A phenylalanine on a strand of the target, an aspartyl/asparaginyl/proline hydroxylase domain-containing protein, offered both its backbone and its ring to an 83-residue minibinder. All structures and binding outcomes described here were predicted by computation, and none was measured.

Target sequence: MLRFFHAHESPDAWHANPGWQFFGPALLPSMHSIVQSYAMAEPEFPKAMFARLMPSAGITRHTDSAASNLLVHKIHVPVATTPDVQFEVAGEYFHLEVGHAYEVNNVVPHSALNPSNTPRVHFIFEVYDAALVREA

Starting binder: MAKKKKEPKEFDESTGKSAKELGVPVLKKTSKAAKKAAKEIVKAYKELLKTHPDEFTPAEDFEDFKGQPGVEVFVQIARKKKR

The two are predicted to dock like this:
């Protein structure tokens, strides 16, 4: 059984941030376009956020342990970064560039380092095909 | 990338083998068609900075950032499909 965390309530499906009304028109169609090549019958997006890694900070090496992480594809879209920012997955190092979207295997060890003096920001979202979940 | 994400192959560092040698995917760029969409998301972020500059908060609510004090988030969607 797969679980997704949710904010509450009835309709307990989701909690929209007040900003969603203003940014949703650009974000949701763009998320669909990014994953269009996955050919999902019923794509659903349980999480979407902008994540800021502060100057001189890192994200220590970890795996995403919740069971829902075995179902979702986790997508990173860099929106602010510098060439010295590193993303490490299973011992391989990458610099994720603005203008691209990347799927990251979040269930193997991964880490990040922002050695610069400016914040690194990625838009991060999850997607899965609800049709396949019901058929399982 | 497949439509259905099955349980991933195990990455076992004790083998001394790389993820490639174990057949474990690590990271890939999505399709080239995603470039326009990625640029739209950058545009949305820049507008967010103008209109909502103080909405980033410590990432305490997200397991992936638990114990990571250098991370702040601005959540756009916390959407569930119940199980």
């Amino acid at each position: 059984m797969l679980r997704f965390f949710h904010a509450h309530e009835s309709p307990d499906a989701w909690h929209a941030n007040p900003g969603w009304q203003f940014f949703g028109p650009a974000l949701l169609p763009s998320m669909h376009s990014i994953v269009q090549s996955y050919a999902m019958a019923e794509p659903e997006f349980p999480k979407a956020m902008f994540a800021r890694l502060m100057p001189s900070a890192g994200i220590t090496r970890h795996t995403d342990s919740a069971a829902s992480n075995l179902l979702v594809h986790k997508i990173h879209v860099p929106v602010a970064t510098t060439p010295d920012v590193q993303f490490e997955v299973a011992g391989e190092y990458f610099h994720l560039e603005v203008g691209h979207a990347y799927e990251v295997n979040n269930v193997v060890p991964h880490s990040a380092l922002n050695p610069s003096n400016t914040p690194r920001v990625h838009f991060i979202f999850e997607v899965y095909d609800a049709a396949l979940v019901r058929e399982a | 990338m497949a439509k259905k994400k099955k349980e991933p192959k195990e990455f076992d560092e004790s083998t001394g083998k790389s993820a490639k040698e174990l057949g474990v995917p690590v990271l890939k760029k999505t399709s080239k068609a995603a470039k326009k969409a990625a640029k739209e998301i950058v545009k949305a972020y820049k507008e967010l900075l103008k209109t909502h500059p103080d909405e980033f908060t410590p990432a305490e609510d997200f397991e992936d950032f638990k114990g990571q004090p250098g991370v702040e988030v601005f959540v756009q969607i916390a959407r569930k499909k119940k199980r």

That phenylalanine, target F50, paired with the binder's second strand and touched its helix, while the binder's first strand ran along target E103 and N105.

In step 1, Q76→L in the binder's second strand ranked level with the starting design and was dropped. Leucine kept the backbone hydrogen bond with target A48 and the contact with W20, and also reached F23, A48 and F50. Binder F65 lost target M49, which may have offset the added packing.

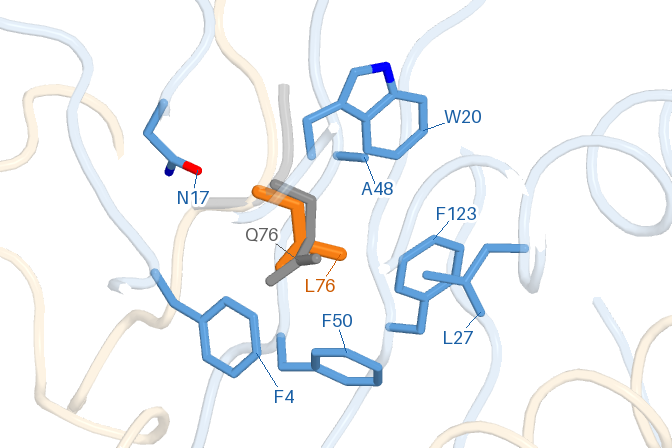
Q76→L, with the old side chain gray, the new one orange and target residues, including W20, A48 and F50, blue. Only one of the repeated predictions is pictured each time, with dashes for its possible hydrogen bonds; the text counts only contacts that most of the models share.

Step 2, M1→Y, left the ranking much as it was and was not kept. Neither residue at the binder's N-terminus made steady contact with the target.

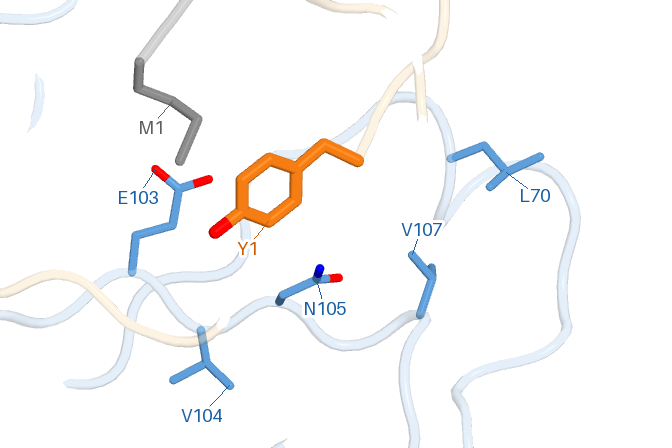
M1→Y near target L70, E103 and N105, with the old binder overlaid on the new pose.

T51→V in step 3 also tied with the running best, which stayed in place. This binder helix position had no lasting target contact with either a hydroxyl or a methyl group.

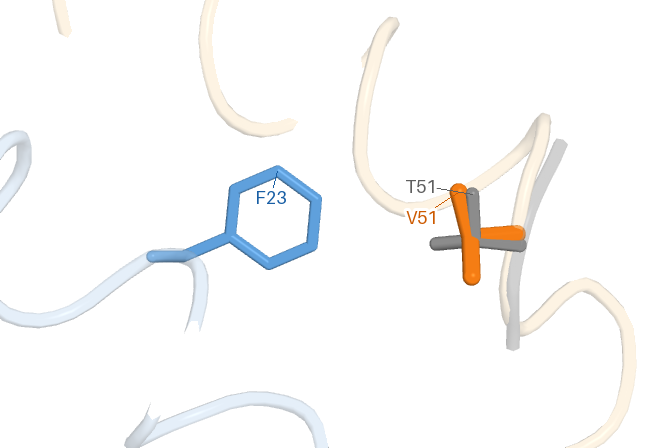
T51→V beside target F23.

Step 4, T30→F, ranked no higher or lower and was set aside. The threonine, in a binder loop, had rested against target A101 and Y102. Phenylalanine extended that packing to I34, Y38, I75 and E103 but gave up a side-chain hydrogen bond to the A101 backbone, possibly an even trade.

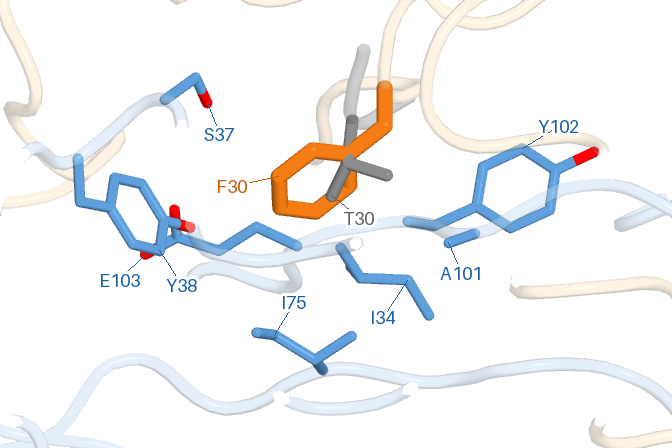
T30→F among target I34, Y38, A101 and Y102.

The design ranked lower with F56→Q in step 5. The phenylalanine, in the loop after the binder's helix, had only grazed target F50 and R52, and glutamine held no steady contact. Binder K80 also lost target A13. The ring may have mattered more than its light contact suggested.

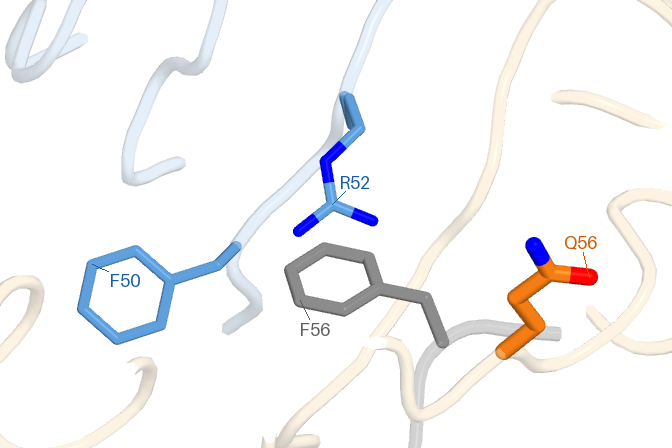
F56→Q with target F50 and R52.

E63→W, step 6, made no real difference to the rank and was discarded. Neither side chain at this loop position engaged the target, and the accompanying loss of the salt bridge between binder D64 and target K74 had no evident cost.

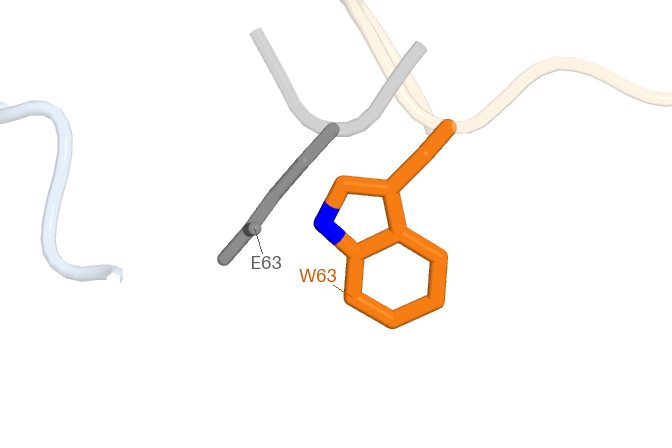
E63→W, with the old binder overlaid on the new pose and no target residue near enough to draw.

In step 7, K80→W ranked alongside the running best without replacing it. Lysine in the binder's C-terminal tail had touched target D12 and A13, with a backbone hydrogen bond to the latter. Tryptophan lay against P46 and Y128 instead, while binder K82 took over target D12, suggesting an adaptable tail.

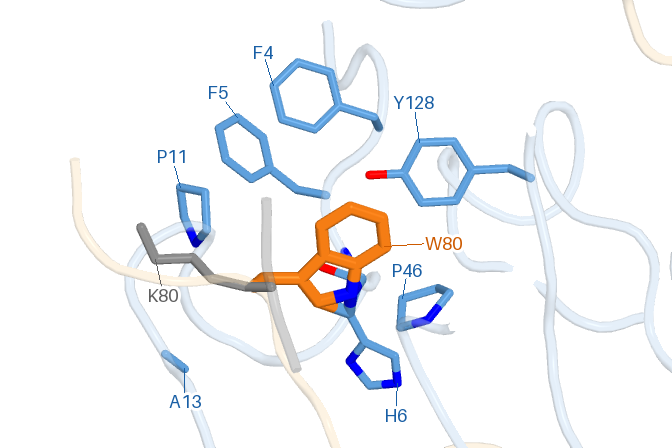
K80→W near target A13, P46 and Y128.

Step 8, F56→D, ranked lower. Aspartate formed a salt bridge with target R52, but the binder's tail lost backbone hydrogen bonds to target P46 and A13. A complementary charge was apparently no substitute for the nonpolar ring.

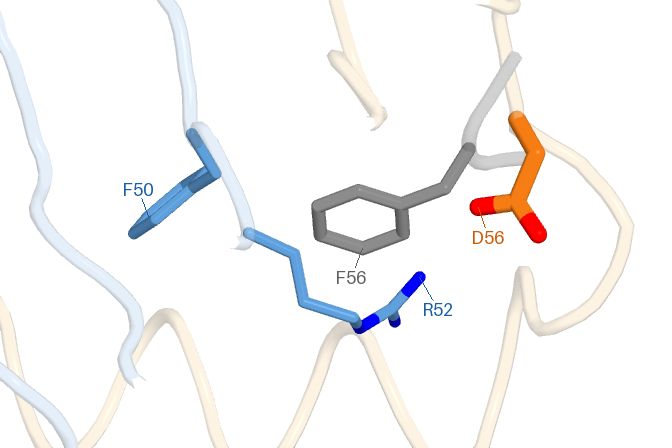
F56→D with target F50 and R52.

The rank held steady with V71→Y in step 9, so valine stayed. In the binder's second strand, tyrosine kept target I59 and added A51 and L53. Binder F65 lost A51, so the larger ring may merely have redistributed packing.

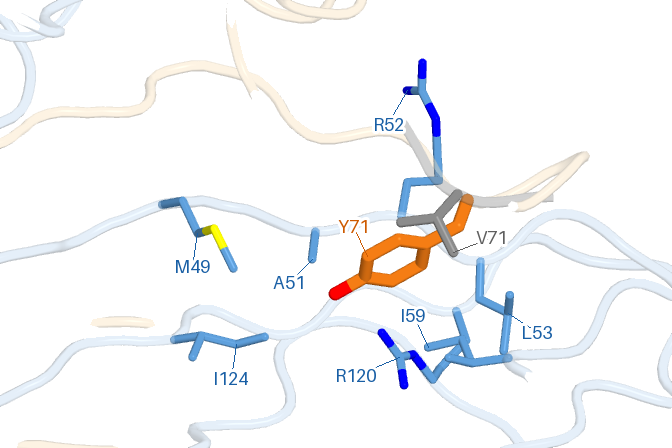
V71→Y among target A51, L53 and I59.

K4→Y in step 10 ranked about the same and was not retained. Lysine in the binder's N-terminal loop had just brushed target L132, and tyrosine found no steady partner.

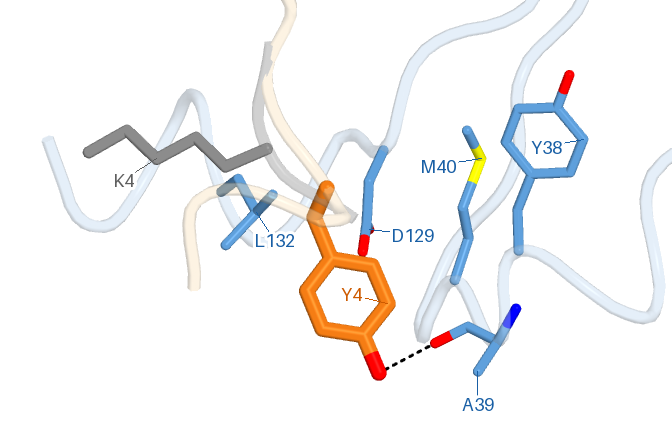
K4→Y near target Y38, D129 and L132.

With K5→Y in step 11, the design ranked higher and became the running best. Lysine had lain against target L71, V72 and H73. In a shifted pose, tyrosine settled against Q86, Y93, F94 and H95 and hydrogen-bonded to the backbone of P83 and D84. Binder K6 gained a backbone hydrogen bond with target Y93, while binder F11 left target V108 and P109. A ring with a polar tip plausibly suited this partly aromatic patch and anchored the loop.

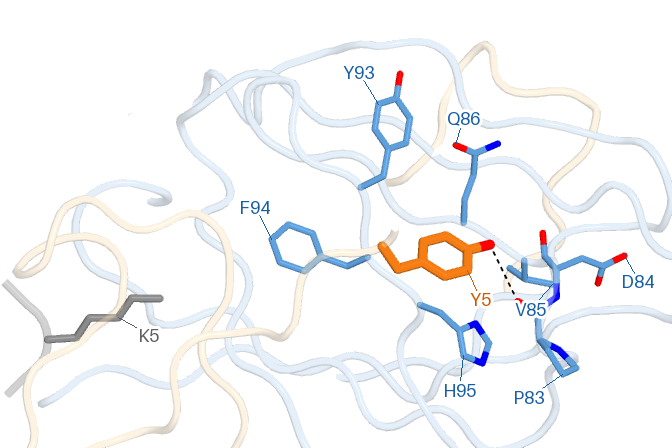
K5→Y with target P83, D84, Q86, Y93, F94 and H95, the old binder overlaid on the new pose.

Step 12 added A78→E to that design, ranked level with it and was dropped. Glutamate in the binder's tail kept the backbone hydrogen bond with target H15 and gained a salt bridge with K47. Ion pairs near solvent often yield little, which may explain the tie.

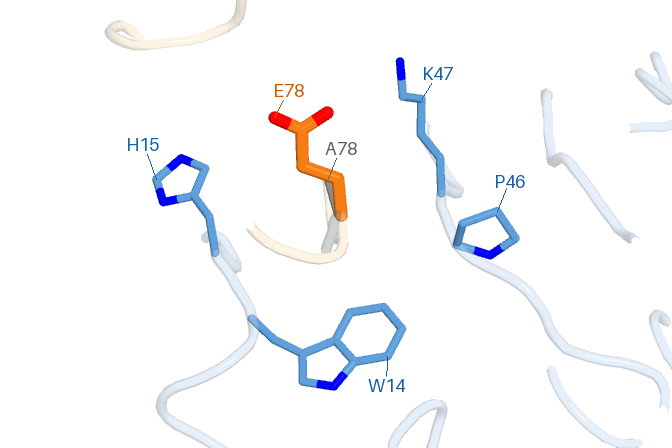
A78→E beside target H15 and K47.

I41→L in step 13 ranked far lower. From the binder's helix, isoleucine had contacted target L27, S30, V77 and F123, and leucine lost V77. The pose shifted, and binder Y5 lost its hydrogen bonds to target P83 and D84. Moving the side chain's branch point seemingly disturbed a close fit, with effects far from the helix.

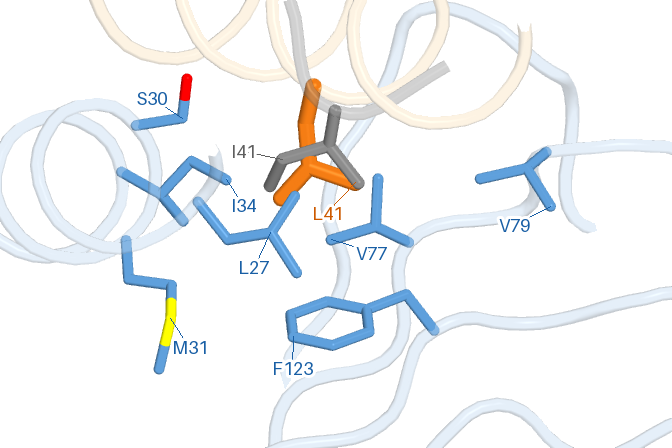
I41→L among target L27, S30, V77 and F123.

Step 14, K29→Q, matched the running best in rank and was not kept. In the binder's first strand, glutamine lost target I34 and exchanged packing against Y38 for a hydrogen bond. Backbone pairing with A101 survived and was perhaps what counted.

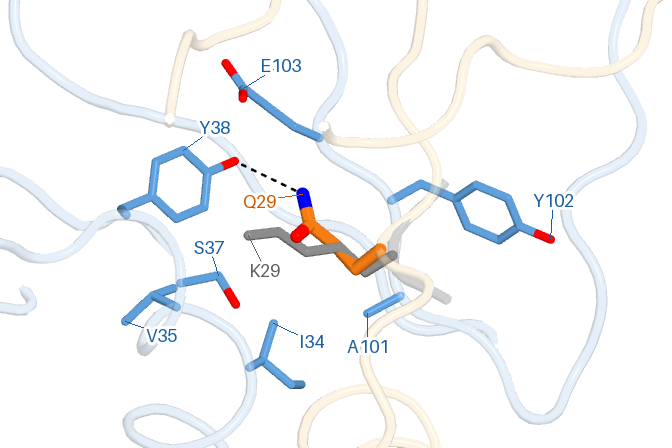
K29→Q with target I34, Y38 and A101.

Q68→E in step 15 left the rank essentially unchanged, and glutamine remained. Both residues in this binder loop touched target I59 and hydrogen-bonded to T60, so the added charge appeared to matter little.

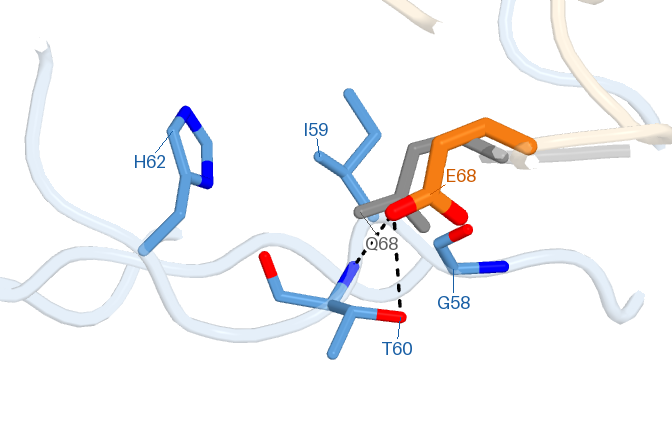
Q68→E beside target I59 and T60.

In step 16, Y5→L ranked lower. Leucine left the patch around target Y93 and only skimmed L70 and L71 as the pose shifted, and binder K6 lost its pairing with Y93. Hydrophobicity alone seemed unable to replace tyrosine, though the roles of its ring and hydroxyl were not separated.

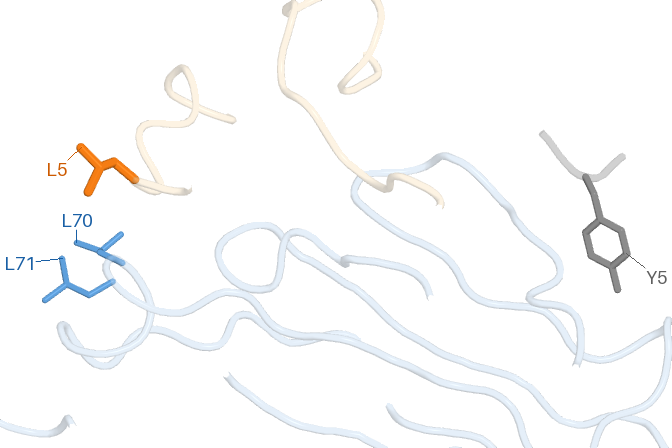
Y5→L near target L70 and L71, with the old binder overlaid on the new pose.

F65→M in step 17 ranked higher and joined Y5 in the running best. Phenylalanine in this binder loop had contacted target M49, A51, I59 and I124, whereas methionine lay against K47 and M49. In the helix, binder I41 gained target F50 and binder A44 gained target L27. A flexible side chain may have let the binder seat better, but similar helix contacts had appeared in step 15 without benefit, so the cause remained uncertain.

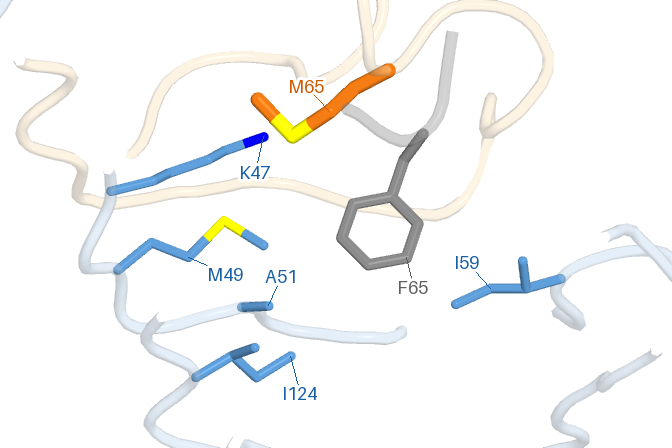
F65→M among target K47, M49, A51, I59 and I124.

Step 18, F56→Y, ranked far lower. Binder F56 by now packed against target F50 and R52, and tyrosine kept only R52. Binder M65 also lost target K47. The hydroxyl was probably poorly accommodated near F50, consistent with the lower ranks of polar glutamine and aspartate here.

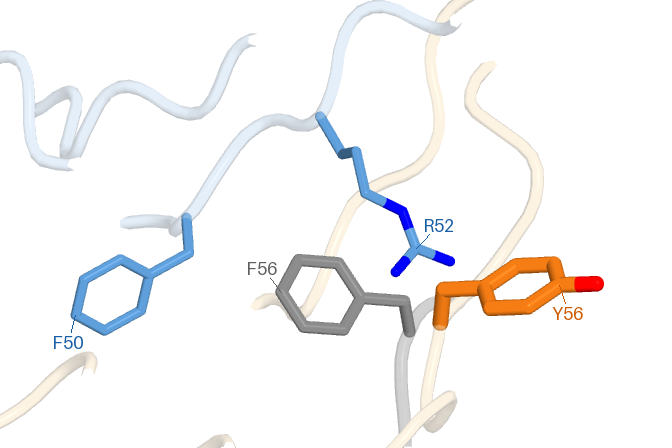
F56→Y with target F50 and R52.

The best design overall came from step 17 and carried K5→Y and F65→M. It ranked far higher than the start, and its interface was predicted with confidence.

Final binder: MAKKYKEPKEFDESTGKSAKELGVPVLKKTSKAAKKAAKEIVKAYKELLKTHPDEFTPAEDFEDMKGQPGVEVFVQIARKKKR

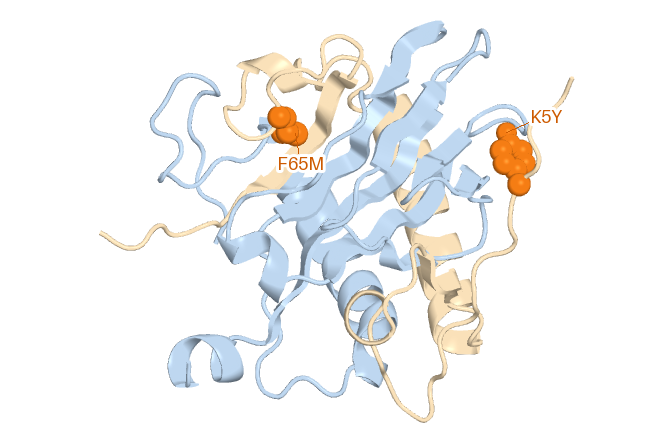
The final complex, with the target pale blue, the binder pale orange and the changed side chains Y5 and M65 as orange spheres.

The predictions favored a binder with tyrosine at position 5 against target Q86 and Y93 to H95, isoleucine at 41 among target L27, V77 and F123, phenylalanine at 56 beside target F50 and R52, and methionine at 65 against target K47 and M49. Backbone pairing along target A48 to M54 and A101 to N105 framed these contacts. The predictions disfavored polar groups at binder position 56, leucine at 41, and leucine or lysine at 5. Extra packing at 30, 71 or 76, a new salt bridge at 78, and aromatic rings at positions that never engaged the target brought no predicted gain in binding.